The target was a BTB domain-containing protein from the fungus Rhizophagus irregularis. Its site was a mostly helical surface on which aromatic and aliphatic side chains lay among charged ones.

Target sequence: MIIFNKPNISPTVFEMILKYIYTGELNLINKPGEDILGLLVASDELLLEELFNYSQNCLSYLIKEKQSWFQQNFVHVLNTISKLANCEKLQEYCIESICMDLQSLITLKGFSKLDKDILYYLLERDDLQVEETVIWDYLIKWGIEQADLDNNRANWDHEEYEALKKTLI

Starting binder sequence: LREFIELLLDLEFRVERLKKKGKPVANELRELLTEVAEFVKKRSKDKNDGFEERRGDRIIIAQIKELKELIEEAA

Predicted structure:
């Protein structure tokens, strides 16, 4: 017996998949970005190649046209798509978009939830228009928030430095 | 960059202790920071044929410069 194990498929996304399967049509123009992202993940899990490619194109368009949504959701988007095969163009497009505006994006809530490997990839890019000392500060900010440390490093003893080291390596 | 995180944070800890304790260890820390910077620069030149430095190496060198400035403020 094949067990249908789709813990990442919401009822809304499942309905969109069923509509596509039975009608051959799906319009994503007015769907929330969260639903398009969920559809991208679900179509990858279900090996629905045409739907996967369509979802990628729609998400790319959404990121371009609704930058405020992307600014509020870029961490979730990047963490999600970095785990997917066959969406390297979308992944790089997202990274390039963030590099152009990183200074404003790093102040947003949730930056510390960015995956560590993605963080290092982003901060070490040559096209990042930020001074190196500021990039170091971004890395430390991520680490402090990740490890829930006191922001004032002058108050730290050995324990806090060890926690930050463990978090960043 | 990752390979130097532990070292840079250990050095920052030592610099912060210098400021809190007022101990005259500034010369040893200054020399160590200089040696690390030279190692990173030499590795970067060997790997990039001397024409361009990786962003990660520039971040390390910039942080070493910051730590040296903190030592001078504490001394």
């Amino acid at each position: 017996m094949i067990i249908f194990n789709k813990p990442n498929i919401s009822p809304t996304v499942f309905e969109m998949i069923l509509k596509y399967i039975y009608t051959g049509e799906l319009n994503l123009i007015n769907k929330p970005g969260e639903d398009i992202l969920g559809l991208l993940v679900a179509s990858d899990e279900l090996l629905l190649e045409e739907l996967f490619n369509y979802s990628q194109n729609c998400l790319s368009y959404l990121i371009k046209e609704k930058q405020s949504w992307f600014q509020q959701n870029f961490v979730h988007v990047l963490n999600t798509i970095s785990k997917l095969a066959n969406c390297e163009k979308l992944q790089e497009y997202c990274i390039e978009s963030i590099c152009m505006d990183l200074q404003s994006l790093i102040t947003l809530k949730g930056f510390s939830k960015l995956d560590k490997d993605i963080l290092y990839y982003l901060l070490e890019r040559d096209d990042l228009q930020v001074e190196e000392t500021v990039i170091w500060d971004y890395l430390i900010k991520w680490g402090i928030e990740q490890a829930d440390l006191d922001n004032n490093r002058a108050n730290w003893d050995h324990e806090e430095y060890e926690a930050l080291k463990k978090t960043l390596i | 960059l990752r390979e130097f995180i532990e070292l840079l944070l250990d050095l920052e800890f030592r610099v912060e202790r210098l400021k809190k304790k007022g101990k005259p260890v500034a010369n040893e820390l200054r020399e160590l920071l200089t040696e690390v910077a030279e190692f990173v620069k030499k590795r970067s030149k060997d790997k990039n044929d001397g024409f361009e430095e990786r962003r990660g190496d520039r971040i390390i060198i910039a942080q070493i410069k910051e730590l040296k400035e903190l030592i001078e403020e504490a001394a």

The 75-residue minibinder met this site mainly through its first and third helices. Below, residues numbered up to 75 belong to the binder, and those from 116 onward to the target. All structures and changes in binding were computed, and none was checked by experiment. Each candidate was made from the best design so far and compared with it.

The first candidate carried I5V/E6S/F13Y in helix 1. Binder Ile5 had rested on target Trp136, Leu168 and Ile169, Glu6 on Lys165, and Phe13 on Asp157, His158 and Tyr161. The candidate was predicted to bind better, and all three substitutions were kept. Val5 contacted Tyr120, Trp136 and Leu168, Ser6 only grazed the target, and Tyr13 lay against His158 and Tyr161. The smaller valine may have adjusted the helix's seating, but no substitution could be credited alone.

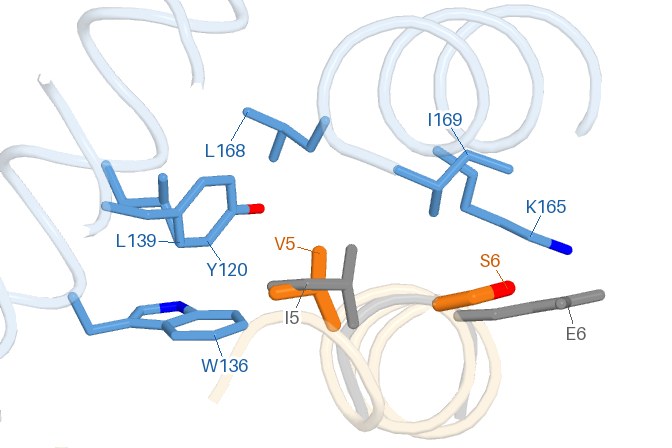
I5V/E6S near target Tyr120, Trp136, Lys165 and Leu168, with old side chains gray, new ones orange and target residues blue. In every panel, a dashed line is a polar contact in that particular model; a bond that most other predictions lack is treated as absent in the text.

E52P/E66R changed a loop glutamate with no lasting target contact and a helix 3 glutamate that touched Thr133. Predicted affinity was essentially unchanged, and neither substitution was kept. Arg66 formed a salt bridge with Asp137, as did Arg58 with Asp126, but Gln63 lost its hydrogen bond to Trp136. Surface ion pairs compete with water, which may have limited their value.

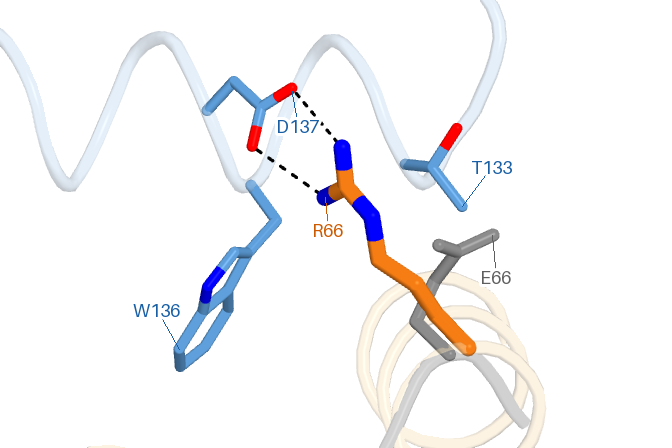
E66R beside target Thr133, Trp136 and Asp137.

R2A/L9F/R55M altered both contacting helices. Arg2 had paired with Asp117, and Leu9 had lain against Leu164 and Lys165. Arg55 had formed a salt bridge with Glu132 and hydrogen bonds to the backbone of Arg125 and Leu128. The candidate was predicted to bind far worse and was discarded. No reliable binding arrangement emerged, so lost arginine interactions and crowding at position 9 both remained possible causes.

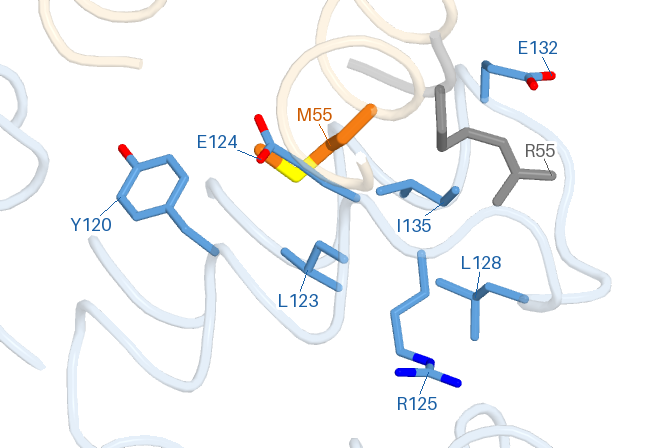
R55M overlaid on the earlier design's pose, near target Arg125, Leu128 and Glu132.

L9Y alone replaced the leucine that contacted Leu164 and Lys165. Predicted affinity decreased sharply, and leucine stayed. The binder could not be placed with confidence, but the result suggested that a large ring with a polar hydroxyl fitted poorly against the target's leucine and the hydrocarbon stem of its lysine.

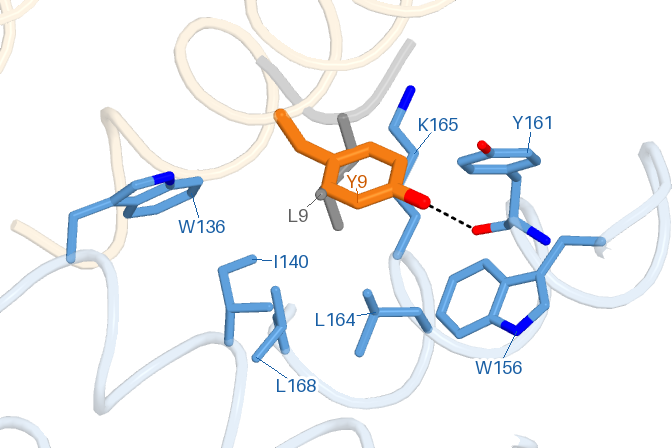
L9Y among target Trp136, Tyr161, Leu164 and Lys165.

V5I/E12D restored isoleucine where Val5 touched Tyr120, Trp136 and Leu168, and shortened Glu12, which paired with Arg153 and hydrogen-bonded to Tyr161. Predicted binding was about the same, so the pair was not adopted. Asp12 preserved both polar interactions, while Ile5 exchanged Tyr120 for Lys165 and Ile169. Both positions appeared to tolerate small changes in size that conserved their chemistry.

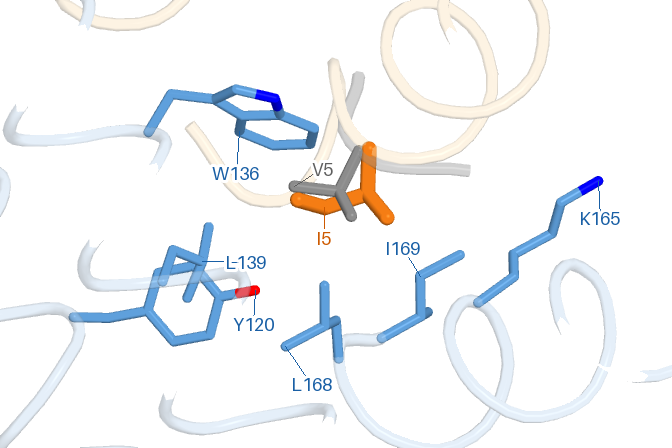
V5I near target Tyr120, Trp136, Leu168 and Ile169.

E12Q/A62W neutralized the partner of Arg153 and enlarged Ala62, which only brushed Glu132 and Thr133. The combination was predicted to destabilize the complex and was dropped. Gln12 still touched Tyr161 but made neither the salt bridge nor the hydrogen bond. Trp62 rested on Thr133, while Ile59 lost contact with Glu132 and Trp136. The missing charge, displacement of helix 3 by the bulky ring, or both could have been responsible.

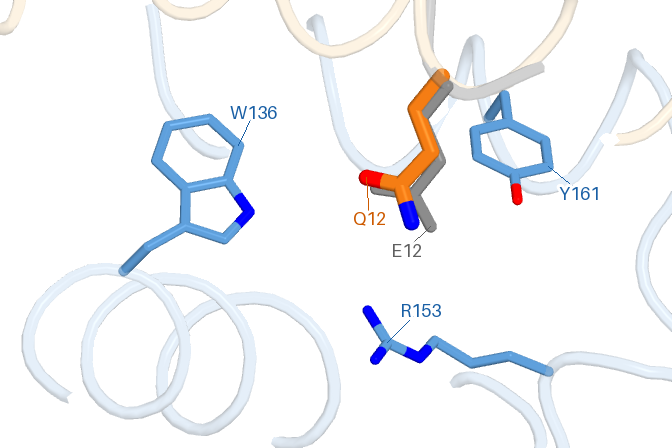
E12Q beside target Trp136, Arg153 and Tyr161.

L8V/E16L/A62L changed Leu8, which lay on Trp136, and two marginal residues, Glu16 near Tyr161 and Ala62 near Glu132 and Thr133. Predicted affinity held level, and the best design so far stood. Val8 retained Trp136, and both new leucines settled against those neighboring target residues. Lost contacts elsewhere, including that of Val5 with Tyr120, may have offset the added packing.

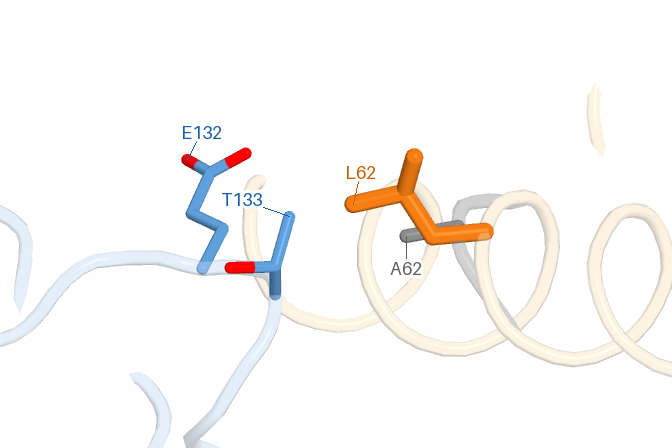
A62L beside target Glu132 and Thr133.

In L1V/I59Y, the original Leu1 had contacted Tyr120, Glu124 and Trp136, and Ile59 had sat among Glu132, Ile135 and Trp136. The outcome was a large predicted loss, and the candidate was set aside. No dependable model of the complex resulted. Tyrosine may have been too large for position 59, although the shorter side chain at position 1 could also have contributed.

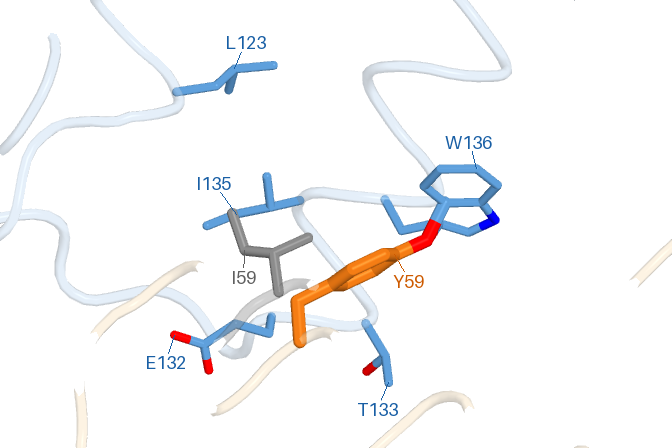
I59Y among target Leu123, Glu132, Ile135 and Trp136.

L9K/R58Q/I59V replaced the leucine against Leu164 and Lys165, an arginine paired with Glu132, and the isoleucine beside Ile135 and Trp136. This candidate was predicted to bind much worse and was not retained. Its placement on the target was uncertain. A positive charge in a nonpolar contact next to Lys165 was a plausible cause, but could not be separated from the other changes.

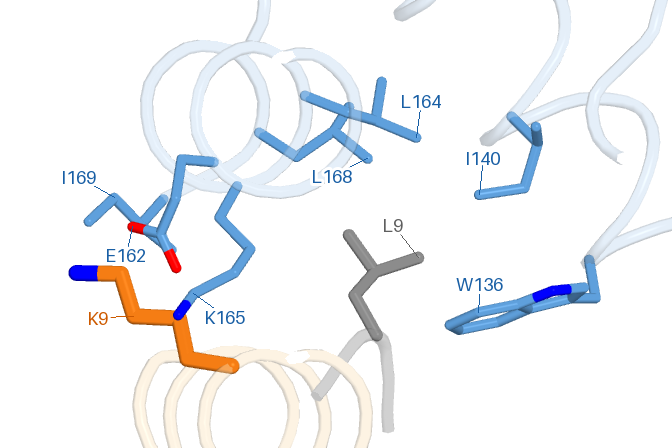
L9K overlaid on the earlier design's pose, near target Trp136, Leu164 and Lys165.

L1T changed only the N-terminal leucine, which touched Tyr120, Glu124 and Trp136 and hydrogen-bonded to Glu124 through its backbone. Predicted affinity decreased, and threonine was rejected. Thr1 still contacted Tyr120 and hydrogen-bonded to Glu124 but no longer reached Trp136, and Val5 lost Tyr120. A short, polar side chain probably covered this partly aromatic surface less well.

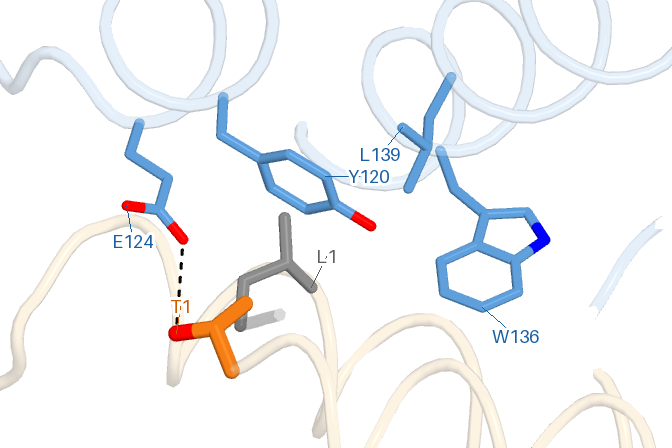
L1T near target Tyr120, Glu124, Trp136 and Leu139.

K20I replaced a helix 1 lysine that skimmed Ala154 and Trp156. There was no appreciable predicted change, and lysine remained. Ile20 made no persistent target contact, suggesting that the position was too peripheral to benefit from this nonpolar side chain.

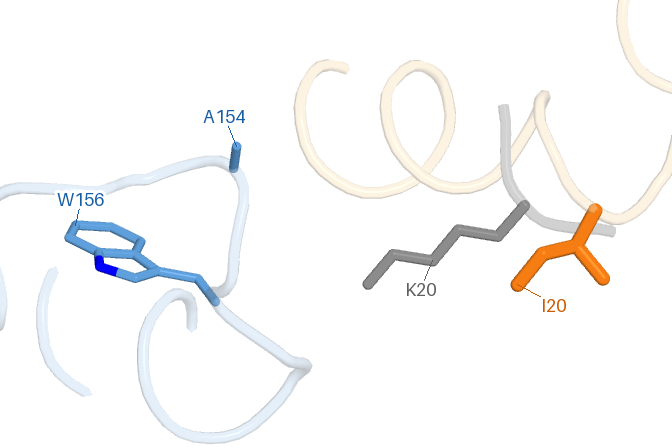
K20I near target Ala154 and Trp156.

L1M exchanged the leucine on Tyr120, Glu124 and Trp136 for methionine. It was predicted to stabilize the complex and was carried forward. Met1 kept the contacts with Tyr120 and Glu124, including the backbone hydrogen bond, but not with Trp136, which also lost its hydrogen bond to Gln63. These contacts did not explain the gain. Since threonine and methionine both gave up Trp136, a long, flexible, nonpolar side chain may have mattered more than that contact.

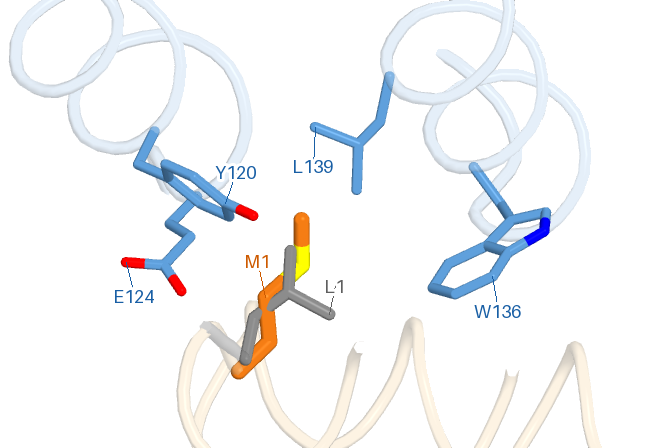
L1M near target Tyr120, Glu124, Trp136 and Leu139.

R30E/Q63R reversed a charge in helix 2, outside the interface, and replaced a glutamine resting on Trp136. Predicted affinity increased, and this became the best design so far. Glu30 stayed clear of the target, Arg63 lay on Trp136 close to the like-charged Arg153, and Glu12 lost its hydrogen bond to Tyr161. Arginine can interact favorably with an aromatic ring, which might have outweighed these costs, but neither substitution was tested alone.

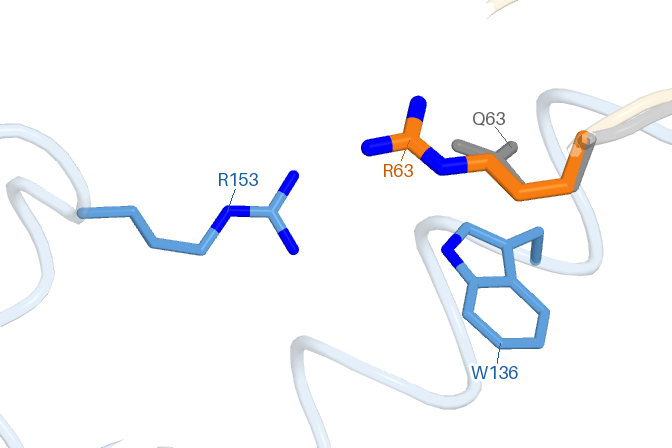
Q63R beside target Trp136 and Arg153.

L8K/Y13K/R58L changed Leu8 on Trp136, Tyr13 on Asp157, His158 and Tyr161, and Arg58, a salt bridge partner of Glu132. The set was predicted to destabilize the complex severely and was discarded. No trustworthy bound structure was obtained. Placing lysines against aromatic surfaces may have cost hydrophobic packing, and leucine could not have maintained the ion pair.

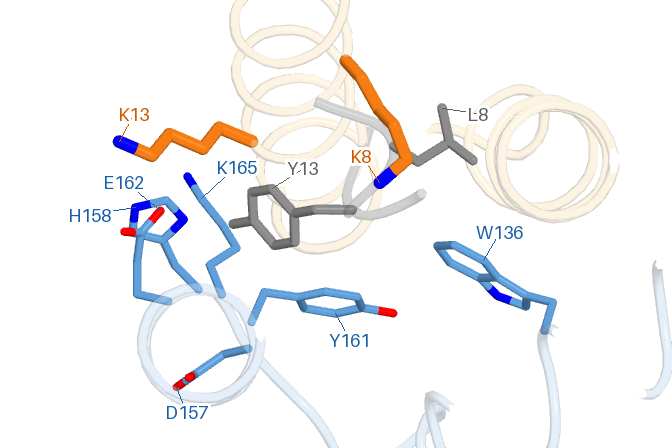
L8K/Y13K overlaid on the earlier design's pose, near target Trp136, His158 and Tyr161.

K19I/D49G/I59V altered Lys19 in helix 1 and Asp49 in a loop, neither in steady contact with the target, and shortened Ile59 against Glu132, Ile135 and Trp136. The result was a predicted gain, and all three were kept. Val59 had the same partners, and Ile19 and Gly49 stayed outside the interface, so the contacts left the gain unexplained. Valine's acceptance here suggested that the loss with L9K/R58Q/I59V had come mainly from its other substitutions.

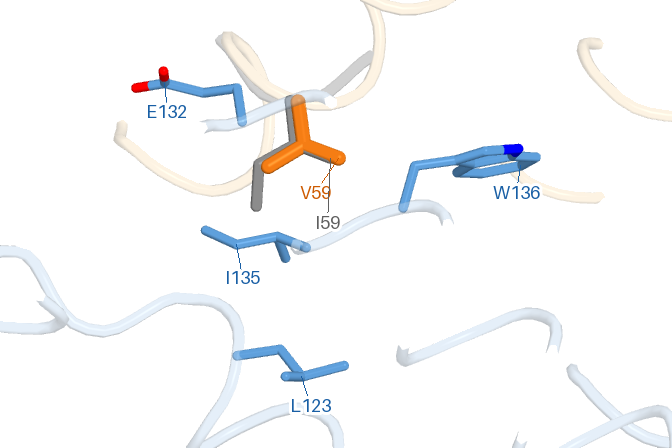
I59V among target Leu123, Glu132, Ile135 and Trp136.

E66N replaced the glutamate touching Thr133. The candidate was predicted to bind about as well and was not adopted. Asn66 made no lasting target contact, which, together with the earlier arginine result, suggested that this position contributed little.

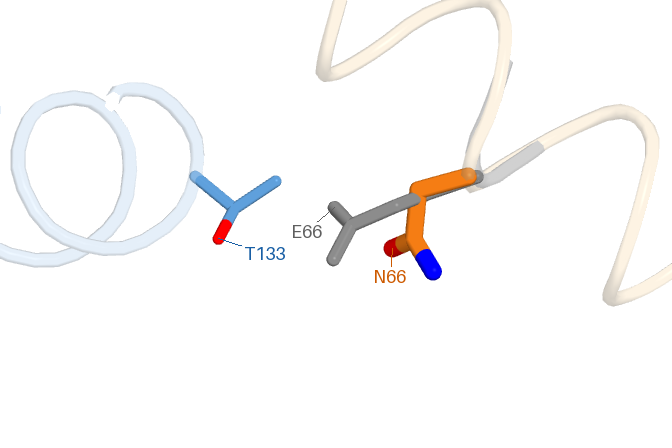
E66N beside target Thr133.

The best design overall was the K19I/D49G/I59V candidate, which carried L1M/I5V/E6S/F13Y/K19I/R30E/D49G/I59V/Q63R relative to the start. It was predicted to bind far better than the starting binder, and its interface was modelled with confidence.

Final binder sequence: MREFVSLLLDLEYRVERLIKKGKPVANELEELLTEVAEFVKKRSKDKNGGFEERRGDRVIIARIKELKELIEEAA

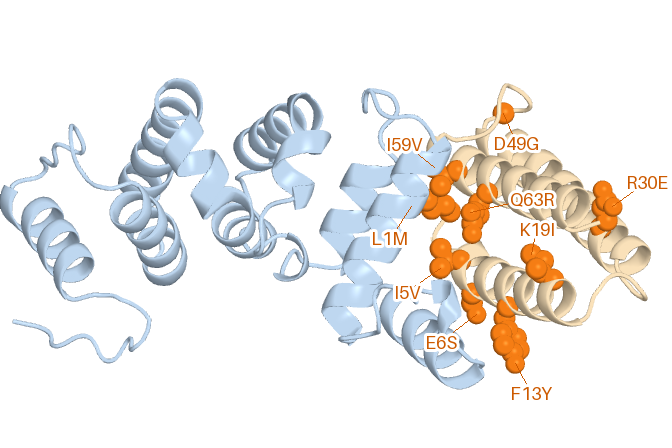
The final complex, with the target pale blue, the binder pale orange and side chains that differ from the start as orange spheres.

Taken together, the predictions favored compact aliphatic side chains around target Trp136, supplied by binder Val5, Leu8, Leu9, Val59 and Ile60, with Arg63 on the same tryptophan. Position 1 did best with methionine against Tyr120 and Glu124, and position 13 kept an aromatic ring against His158 and Tyr161. Around this center, the favored designs paired opposite charges: Arg55 and Arg58 with Glu132, Arg2 with Asp117, Asp10 with Lys165, and an acidic residue at position 12 with Arg153. Arg55 also hydrogen-bonded to the backbone of a target loop.

The predictions most directly disfavored tyrosine at position 9 and threonine at position 1. Combined substitutions argued, less conclusively, against large rings at 59 or 62, lysine at 8, 9 or 13, and removal of the charges at 2, 12, 55 or 58. Candidates with changes at peripheral positions 16, 20 and 66 offered no predicted advantage.